# Side-chain substitutions in a minibinder against a Bacillales DNA-binding protein

The starting design is a 74-residue helical minibinder that rests its second, third and fourth helices against a DNA-binding protein from Bacillales.

Target sequence: MEYEVVYMKADYEPWWMFEDWEKMVQVRKHFETAEEAKGYLGELKNEFSAKYNYAEERNDCFFAYWSDCERMFCEGCDEDLQIFHGIISLVNGKPASITLINNSNI

Starting binder: NREFSKEELKELVEKIKKKYGDFEINEKQQEIVVKSGSPRAIRQLFLKAMKNLSEEKKQEAMKEVEEFIKEIKQ

In silico complex, binder last:
């Protein structure tokens, strides 16, 4: 089992995972165990919760953090776009929850 | 990579509207996107226009938008 926790910075939320999402990655860490990955994910979520005003998460594997003031002009859109600090947890290269390790999964 | 035409973008807009539901993207906005030549602008055009559609519809529609973007990157 290969566990990863990824931090990406983009003008879209992490759950879209558009074709170029890997180019938006700032940090990608690989772990042998889910417990190590869970620890790092918790550290990032704590850090980002303290840094940014808003948060949203989906499927327990996509986490978005942002503040209204952090925007970047998109010339083709003719407007400033919201910047998102996204965290993705991956199992064997696929988005998946890593917090359910000690659950009675069947 | 190749550029995409206003007609190609318009066809994509009409295809998505027909399949996934009503939204509006005016021709001026489409022109701005075409002049930029930016695949990222195409994504934002649709994400903004479709923000009131269900998440399921948005996800399916954006797969088709990504297919269009992939084609123009050839």
């Amino acid at each position: 089992m290969e566990y990863e926790v990824v931090y990406m910075k983009a003008d879209y939320e992490p759950w879209w995972m558009f074709e170029d999402w890997e180019k938006m990655v700032q940090v990608r860490k690989h772990f042998e165990t889910a417990e190590e990955a869970k620890g790092y994910l918790g550290e990032l979520k704590n850090e980002f919760s303290a840094k940014y005003n808003y948060a949203e998460e989906r499927n327990d594997c996509f986490f978005a953090y942002w503040s209204d003031c952090e925007r970047m002009f998109c010339e083709g859109c003719d407007e400033d776009l919201q910047i998102f600090h996204g965290i993705i947890s991956l199992v064997n290269g696929k988005p998946a929850s890593i917090t359910l390790i000690n659950n009675s999964n069947i | 990579n190749r550029e995409f035409s206003k007609e190609e973008l318009k066809e994509l807009v009409e295809k998505i509207k027909k399949k996934y539901g009503d939204f509006e993207i005016n021709e001026k906005q489409q022109e701005i996107v075409v002049k930029s030549g930016s695949p990222r602008a195409i994504r934002q055009l649709f994400l903004k226009a479709m923000k009131n559609l269900s998440e399921e519809k948005k996800q399916e529609a954006m797969k088709e938008v990504e297919e269009f973007i992939k084609e123009i990157k050839q």

The binder's helix 3 runs from the target's Gly76 and Cys77 past Asp11 to the aromatic pair Trp16 and Phe18. Helix 4 also covers this pair, while helix 2 meets Gly76. Salt bridges reach the target's Asp11, Asp20, Arg58 and Glu79.

Every structure here, and every gain, loss or lack of effect, is a computational estimate rather than a measurement. Each mutant is made from, and compared with, the best design so far.

## 1. E66A

The binder's Glu66, in helix 4, lies against the target's Phe18 and hydrogen-bonds to the backbone of Glu19, close to that residue's negative charge. What happens when it is trimmed to alanine?

Result: Predicted binding is essentially unchanged, and Glu66 stays. Ala66 keeps no lasting contact, while the binder's Arg43 picks up the target's Tyr12. Relief from charge repulsion may offset the lost interactions.

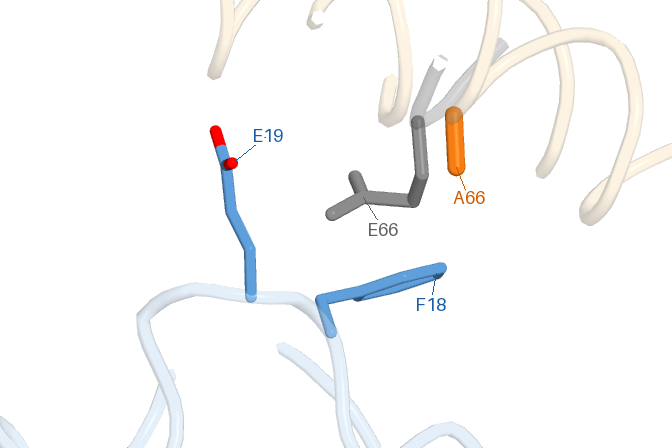
E66A beside the target's Phe18 and Glu19, with the old side chain gray, the new one orange and target residues blue. Throughout, dashed lines are the polar contacts of just the one model drawn; the description keeps to bonds found in a majority of the models.

## 2. E66Y

Can tyrosine take over from the binder's Glu66 beside the target's Phe18 and Glu19?

Result: The substitution is predicted to be strongly deleterious. Tyr66 rests on Glu19, without the Phe18 contact or backbone hydrogen bond. The binder's Arg43 and Gln44 make new contacts around the target's Asp11 and Tyr12. Since alanine is tolerated, the ring's bulk is a likelier problem than the missing glutamate.

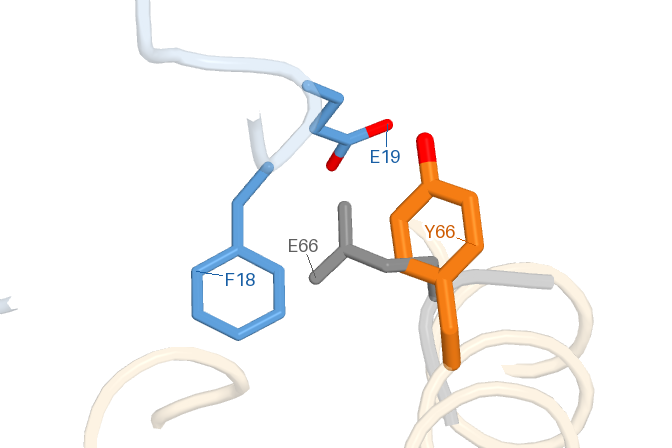
E66Y with the target's Phe18 and Glu19.

## 3. R43Y

In helix 3, the binder's Arg43 leans on the target's Phe18 and forms a salt bridge with Asp20. How does tyrosine fare here?

Result: The calculation disfavors it. The binder adopts a different pose, with Tyr43 against the target's Tyr12, Trp16 and Phe18 and hydrogen-bonded to Glu13. The added aromatic contacts apparently cannot make up for the lost salt bridge.

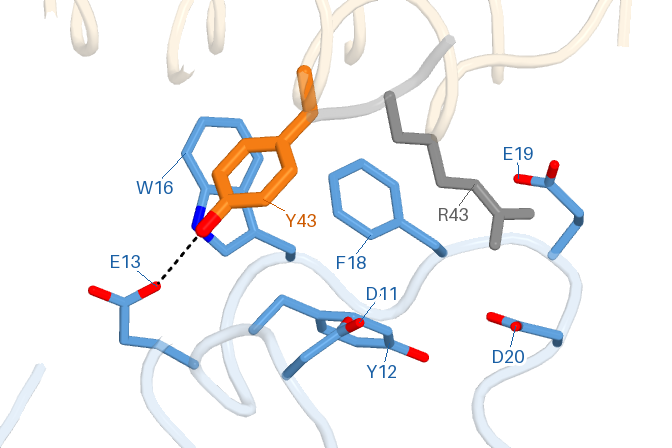
R43Y among target residues including Tyr12, Glu13, Trp16, Phe18 and Asp20.

## 4. R43V

What if the binder's Arg43, which spans the target's Phe18 and Asp20, becomes a short, branched valine?

Result: This is expected to hurt badly, and the binder cannot be placed reliably enough to describe contacts. Together with the tyrosine mutant, this suggests that arginine's reach and positive charge help position the binder.

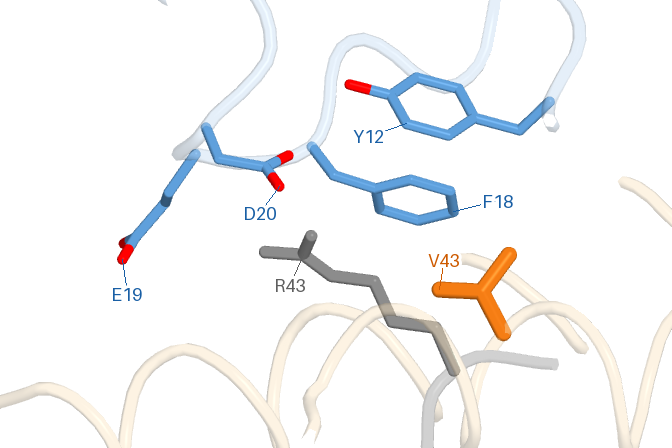
R43V with the target's Tyr12, Phe18, Glu19 and Asp20.

## 5. Q44N

The binder's Gln44, in helix 3, hydrogen-bonds to the backbone of the target's Asp11 and contacts Cys77 and Leu81. Does a shorter amide make a difference?

Result: The substitution is predicted to be neutral and is not kept. Asn44 still meets Cys77 and Leu81 but hydrogen-bonds to the target's Glu79 instead. One polar partner seems able to stand in for another.

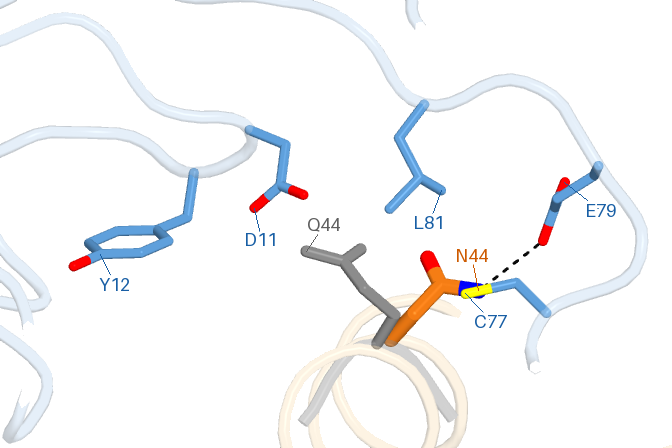
Q44N near the target's Asp11, Cys77, Glu79 and Leu81.

## 6. I32V

The binder's Ile32, in helix 2, only grazes the target's Glu75, Gly76 and Asp78. What is the effect of the smaller valine?

Result: Predicted binding stays about level, so Ile32 remains. Val32 still brushes Gly76 and Asp78, and there was probably little contact to lose.

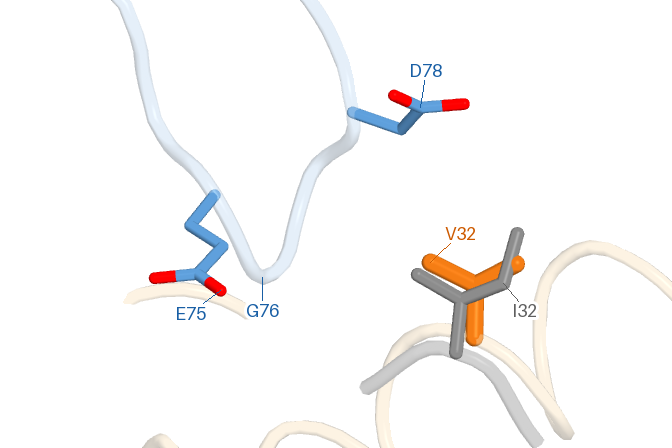
I32V with the target's Glu75, Gly76 and Asp78.

## 7. A41Y

The binder's Ala41, in helix 3, sits against the target's Gly76. How does the site respond to tyrosine?

Result: Predicted binding is reduced. Tyr41 touches the target's Cys74, Gly76 and Cys77 and hydrogen-bonds to the Gly76 backbone, so the contacts alone do not explain the loss. Perhaps a small side chain lets the helix approach the glycine more comfortably.

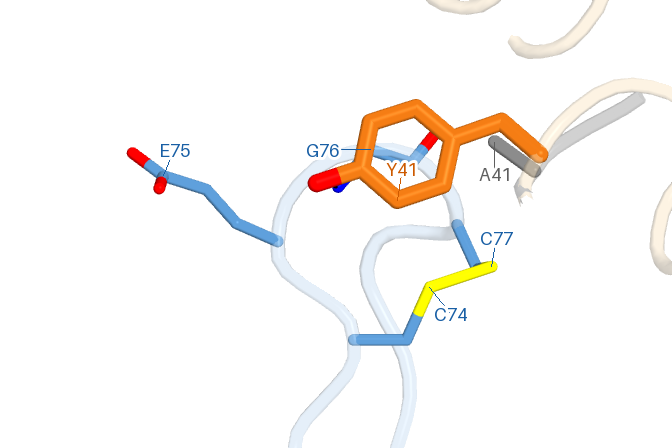
A41Y beside the target's Cys74, Glu75, Gly76 and Cys77.

## 8. Q44L

The binder's Gln44 combines a hydrogen bond to the target's Asp11 backbone with packing against Cys77 and Leu81. What follows if it becomes nonpolar leucine?

Result: Leucine is expected to hurt. It contacts the target's Cys77, Glu79 and Leu81, but its side chain cannot hydrogen-bond. The binder's Lys48 stops packing against Glu79, although its Ser36 and Ala41 gain interactions with Gly76 and Cys77, respectively. Given that asparagine is tolerated, this site probably needs a polar group.

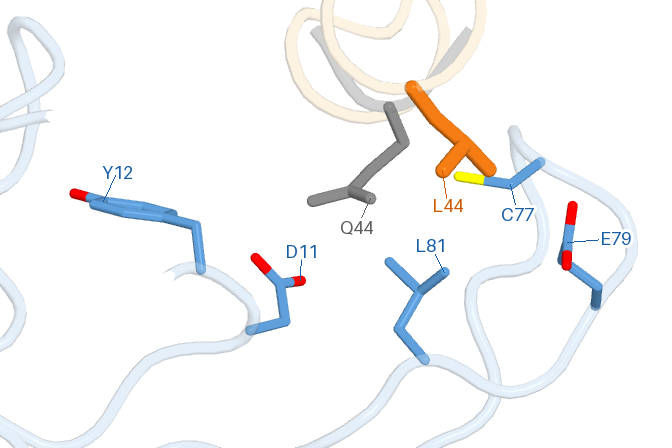
Q44L near the target's Asp11, Cys77, Glu79 and Leu81.

## 9. I32P

The binder's Ile32 skims the target's Glu75, Gly76 and Asp78. What does proline, which restricts the backbone, do in its place?

Result: The calculation finds little difference, and the substitution is not retained. Pro32 makes only faint contact with Gly76. As with valine, this position appears to contribute little.

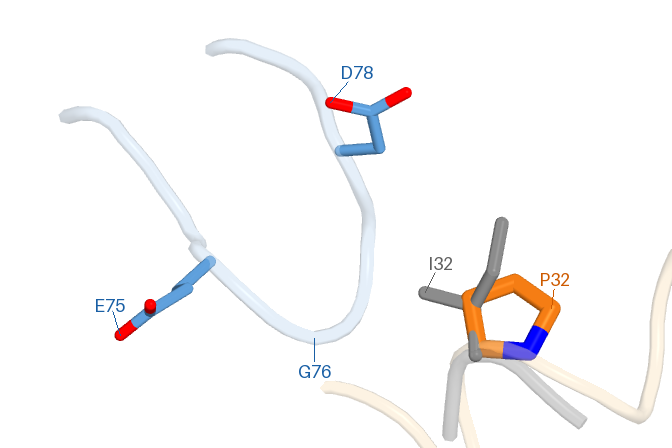
I32P with the target's Glu75, Gly76 and Asp78.

## 10. K73Q

Near the end of helix 4, the binder's Lys73 has only a glancing contact with the target's Glu19. Does changing it to glutamine matter?

Result: The mutant is disfavored by the calculation. The pose changes, and Gln73 hydrogen-bonds to the backbone of the target's Trp16. Lysine's charge may help orient the binder on this acidic surface, though so faint a contact leaves the cause uncertain.

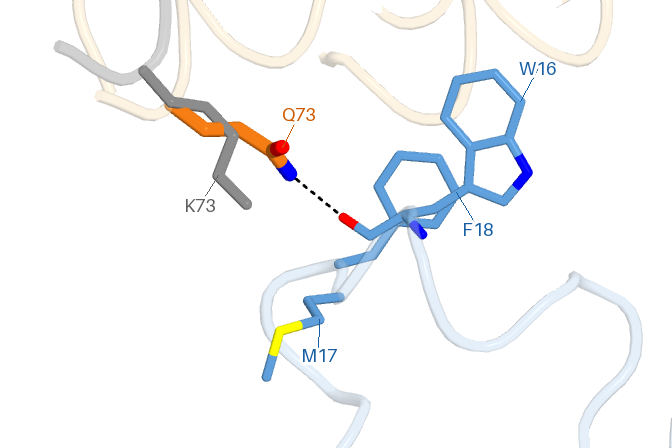
K73Q with the target's Trp16, Met17 and Phe18, the old binder overlaid on the new pose.

## 11. L47K

The binder's Leu47, in helix 3, nestles against the target's Trp16 and Phe18. How does lysine compare?

Result: Lysine is predicted to be deleterious. It keeps both aromatic contacts and adds a salt bridge to the target's Glu13. The cost of bringing a charge onto this hydrophobic patch probably outweighs the new pairing.

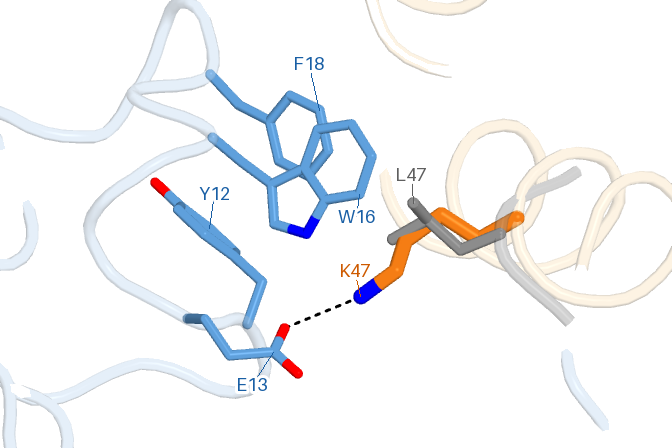
L47K with the target's Tyr12, Glu13, Trp16 and Phe18.

## 12. Q59A

In helix 4, the binder's Gln59 rests on the target's Trp16. What comes of shortening it to alanine?

Result: Predicted binding is reduced. Ala59 has no persistent contact, and the binder sits differently. Covering Trp16 from this helix may help hold the original pose.

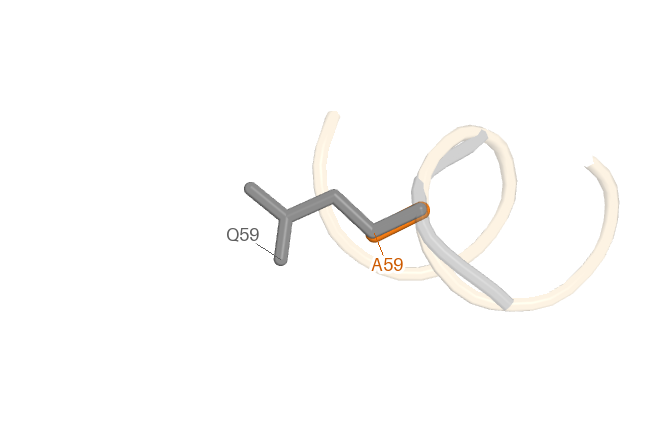
Q59A with the old binder overlaid on the new pose and no target residue near enough to draw.

## 13. E55F

The binder's Glu55, in helix 4, lies along the target's Arg58 and forms a salt bridge with it. What happens with phenylalanine?

Result: Predicted binding is improved, and this mutant becomes the best design so far. Phe55 stays against Arg58 and also reaches the target's Trp15 and Trp16. Covering these rings is probably worth more than the salt bridge, which water would compete for.

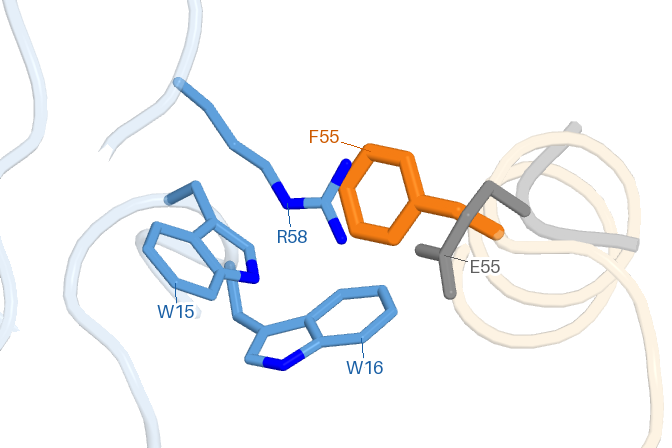
E55F with the target's Trp15, Trp16 and Arg58.

## 14. R40Q

In the design carrying Phe55, the binder's Arg40, in helix 3, forms a salt bridge with the target's Asp11 and touches Cys74. How does glutamine perform?

Result: The substitution is predicted to be beneficial and is carried forward alongside Phe55. Gln40 hydrogen-bonds to Asp11, keeps the Cys74 contact and adds the target's Leu81. A neutral amide may suit these nonpolar neighbors better while still satisfying the aspartate.

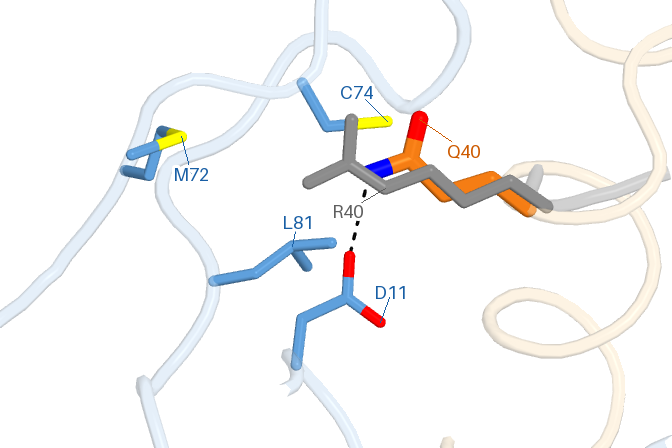
R40Q with the target's Asp11, Met72, Cys74 and Leu81.

## 15. F55K

The binder's Phe55 contacts the target's Trp15, Trp16 and Arg58. What does lysine do here?

Result: It is expected to hurt and is not kept. Lys55 leaves the tryptophans and puts a positive charge next to Arg58, while the binder's Gln40 loses the target's Leu81. Lost aromatic packing and charge repulsion plausibly both contribute.

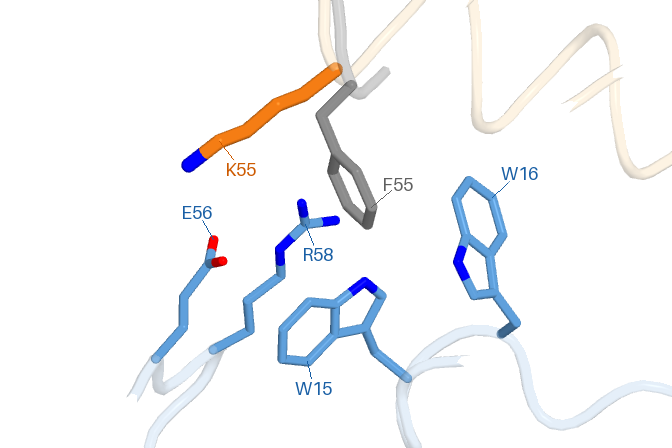
F55K with the target's Trp15, Trp16, Glu56 and Arg58.

## 16. F55E

With Gln40 in place, what if the binder's Phe55, lying against the target's Trp15, Trp16 and Arg58, returns to glutamate?

Result: The reversal is disfavored by the calculation, so Phe55 stays. Glu55 restores the salt bridge to Arg58, and the binder's Gln59 regains Trp16, but position 55 no longer reaches the tryptophans. Since either charge does worse than phenylalanine, the ring's packing is the likely advantage.

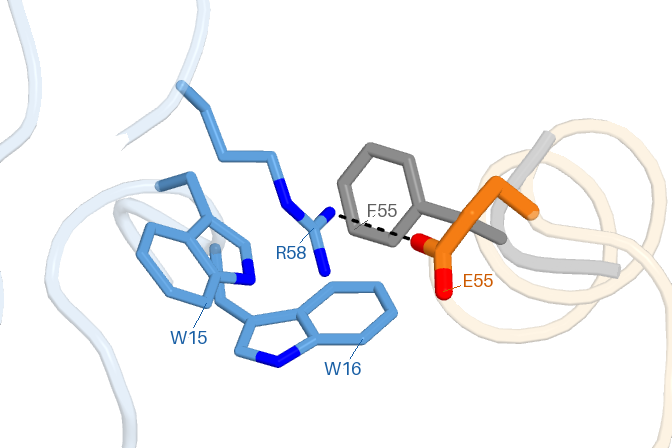
F55E with the target's Trp15, Trp16 and Arg58.

## What this target wants from a binder

The best design overall carries E55F and R40Q. Its predicted binding is greatly improved over the start, and its interface is modelled with confidence.

Final binder: NREFSKEELKELVEKIKKKYGDFEINEKQQEIVVKSGSPQAIRQLFLKAMKNLSFEKKQEAMKEVEEFIKEIKQ

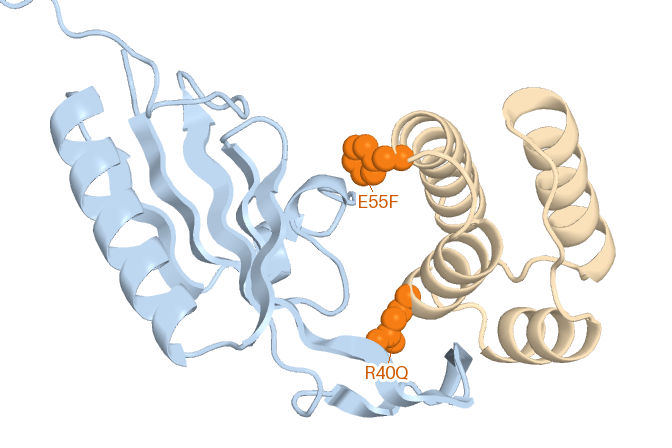
The final complex, with the target pale blue, the binder pale orange and the substituted side chains Gln40 and Phe55 as orange spheres.

The predictions favor hydrophobic cover for the target's Trp15, Trp16 and Phe18, supplied by an aromatic ring at binder position 55 and leucine at 47. The binder's Met62 and Lys58 also pack on this patch in the final model, but neither was varied.

Around the patch, they favor arginine at binder position 43 to pair with the target's Asp20, and neutral amides near the target's Asp11 and Leu81: glutamine at 40, and glutamine or asparagine at 44. Small alanine is preferred to tyrosine at binder position 41, and Gln59 and Lys73 are best left in place on this evidence. Position 32 tolerates valine or proline, and 66 tolerates alanine.

The calculations argue against lysine at binder position 47, either charge at 55, leucine at 44, tyrosine at 41 or 66, and replacing Arg43 with tyrosine or valine. An added salt bridge or a wider contact does not by itself improve predicted binding; the side chain has to suit the surface it meets.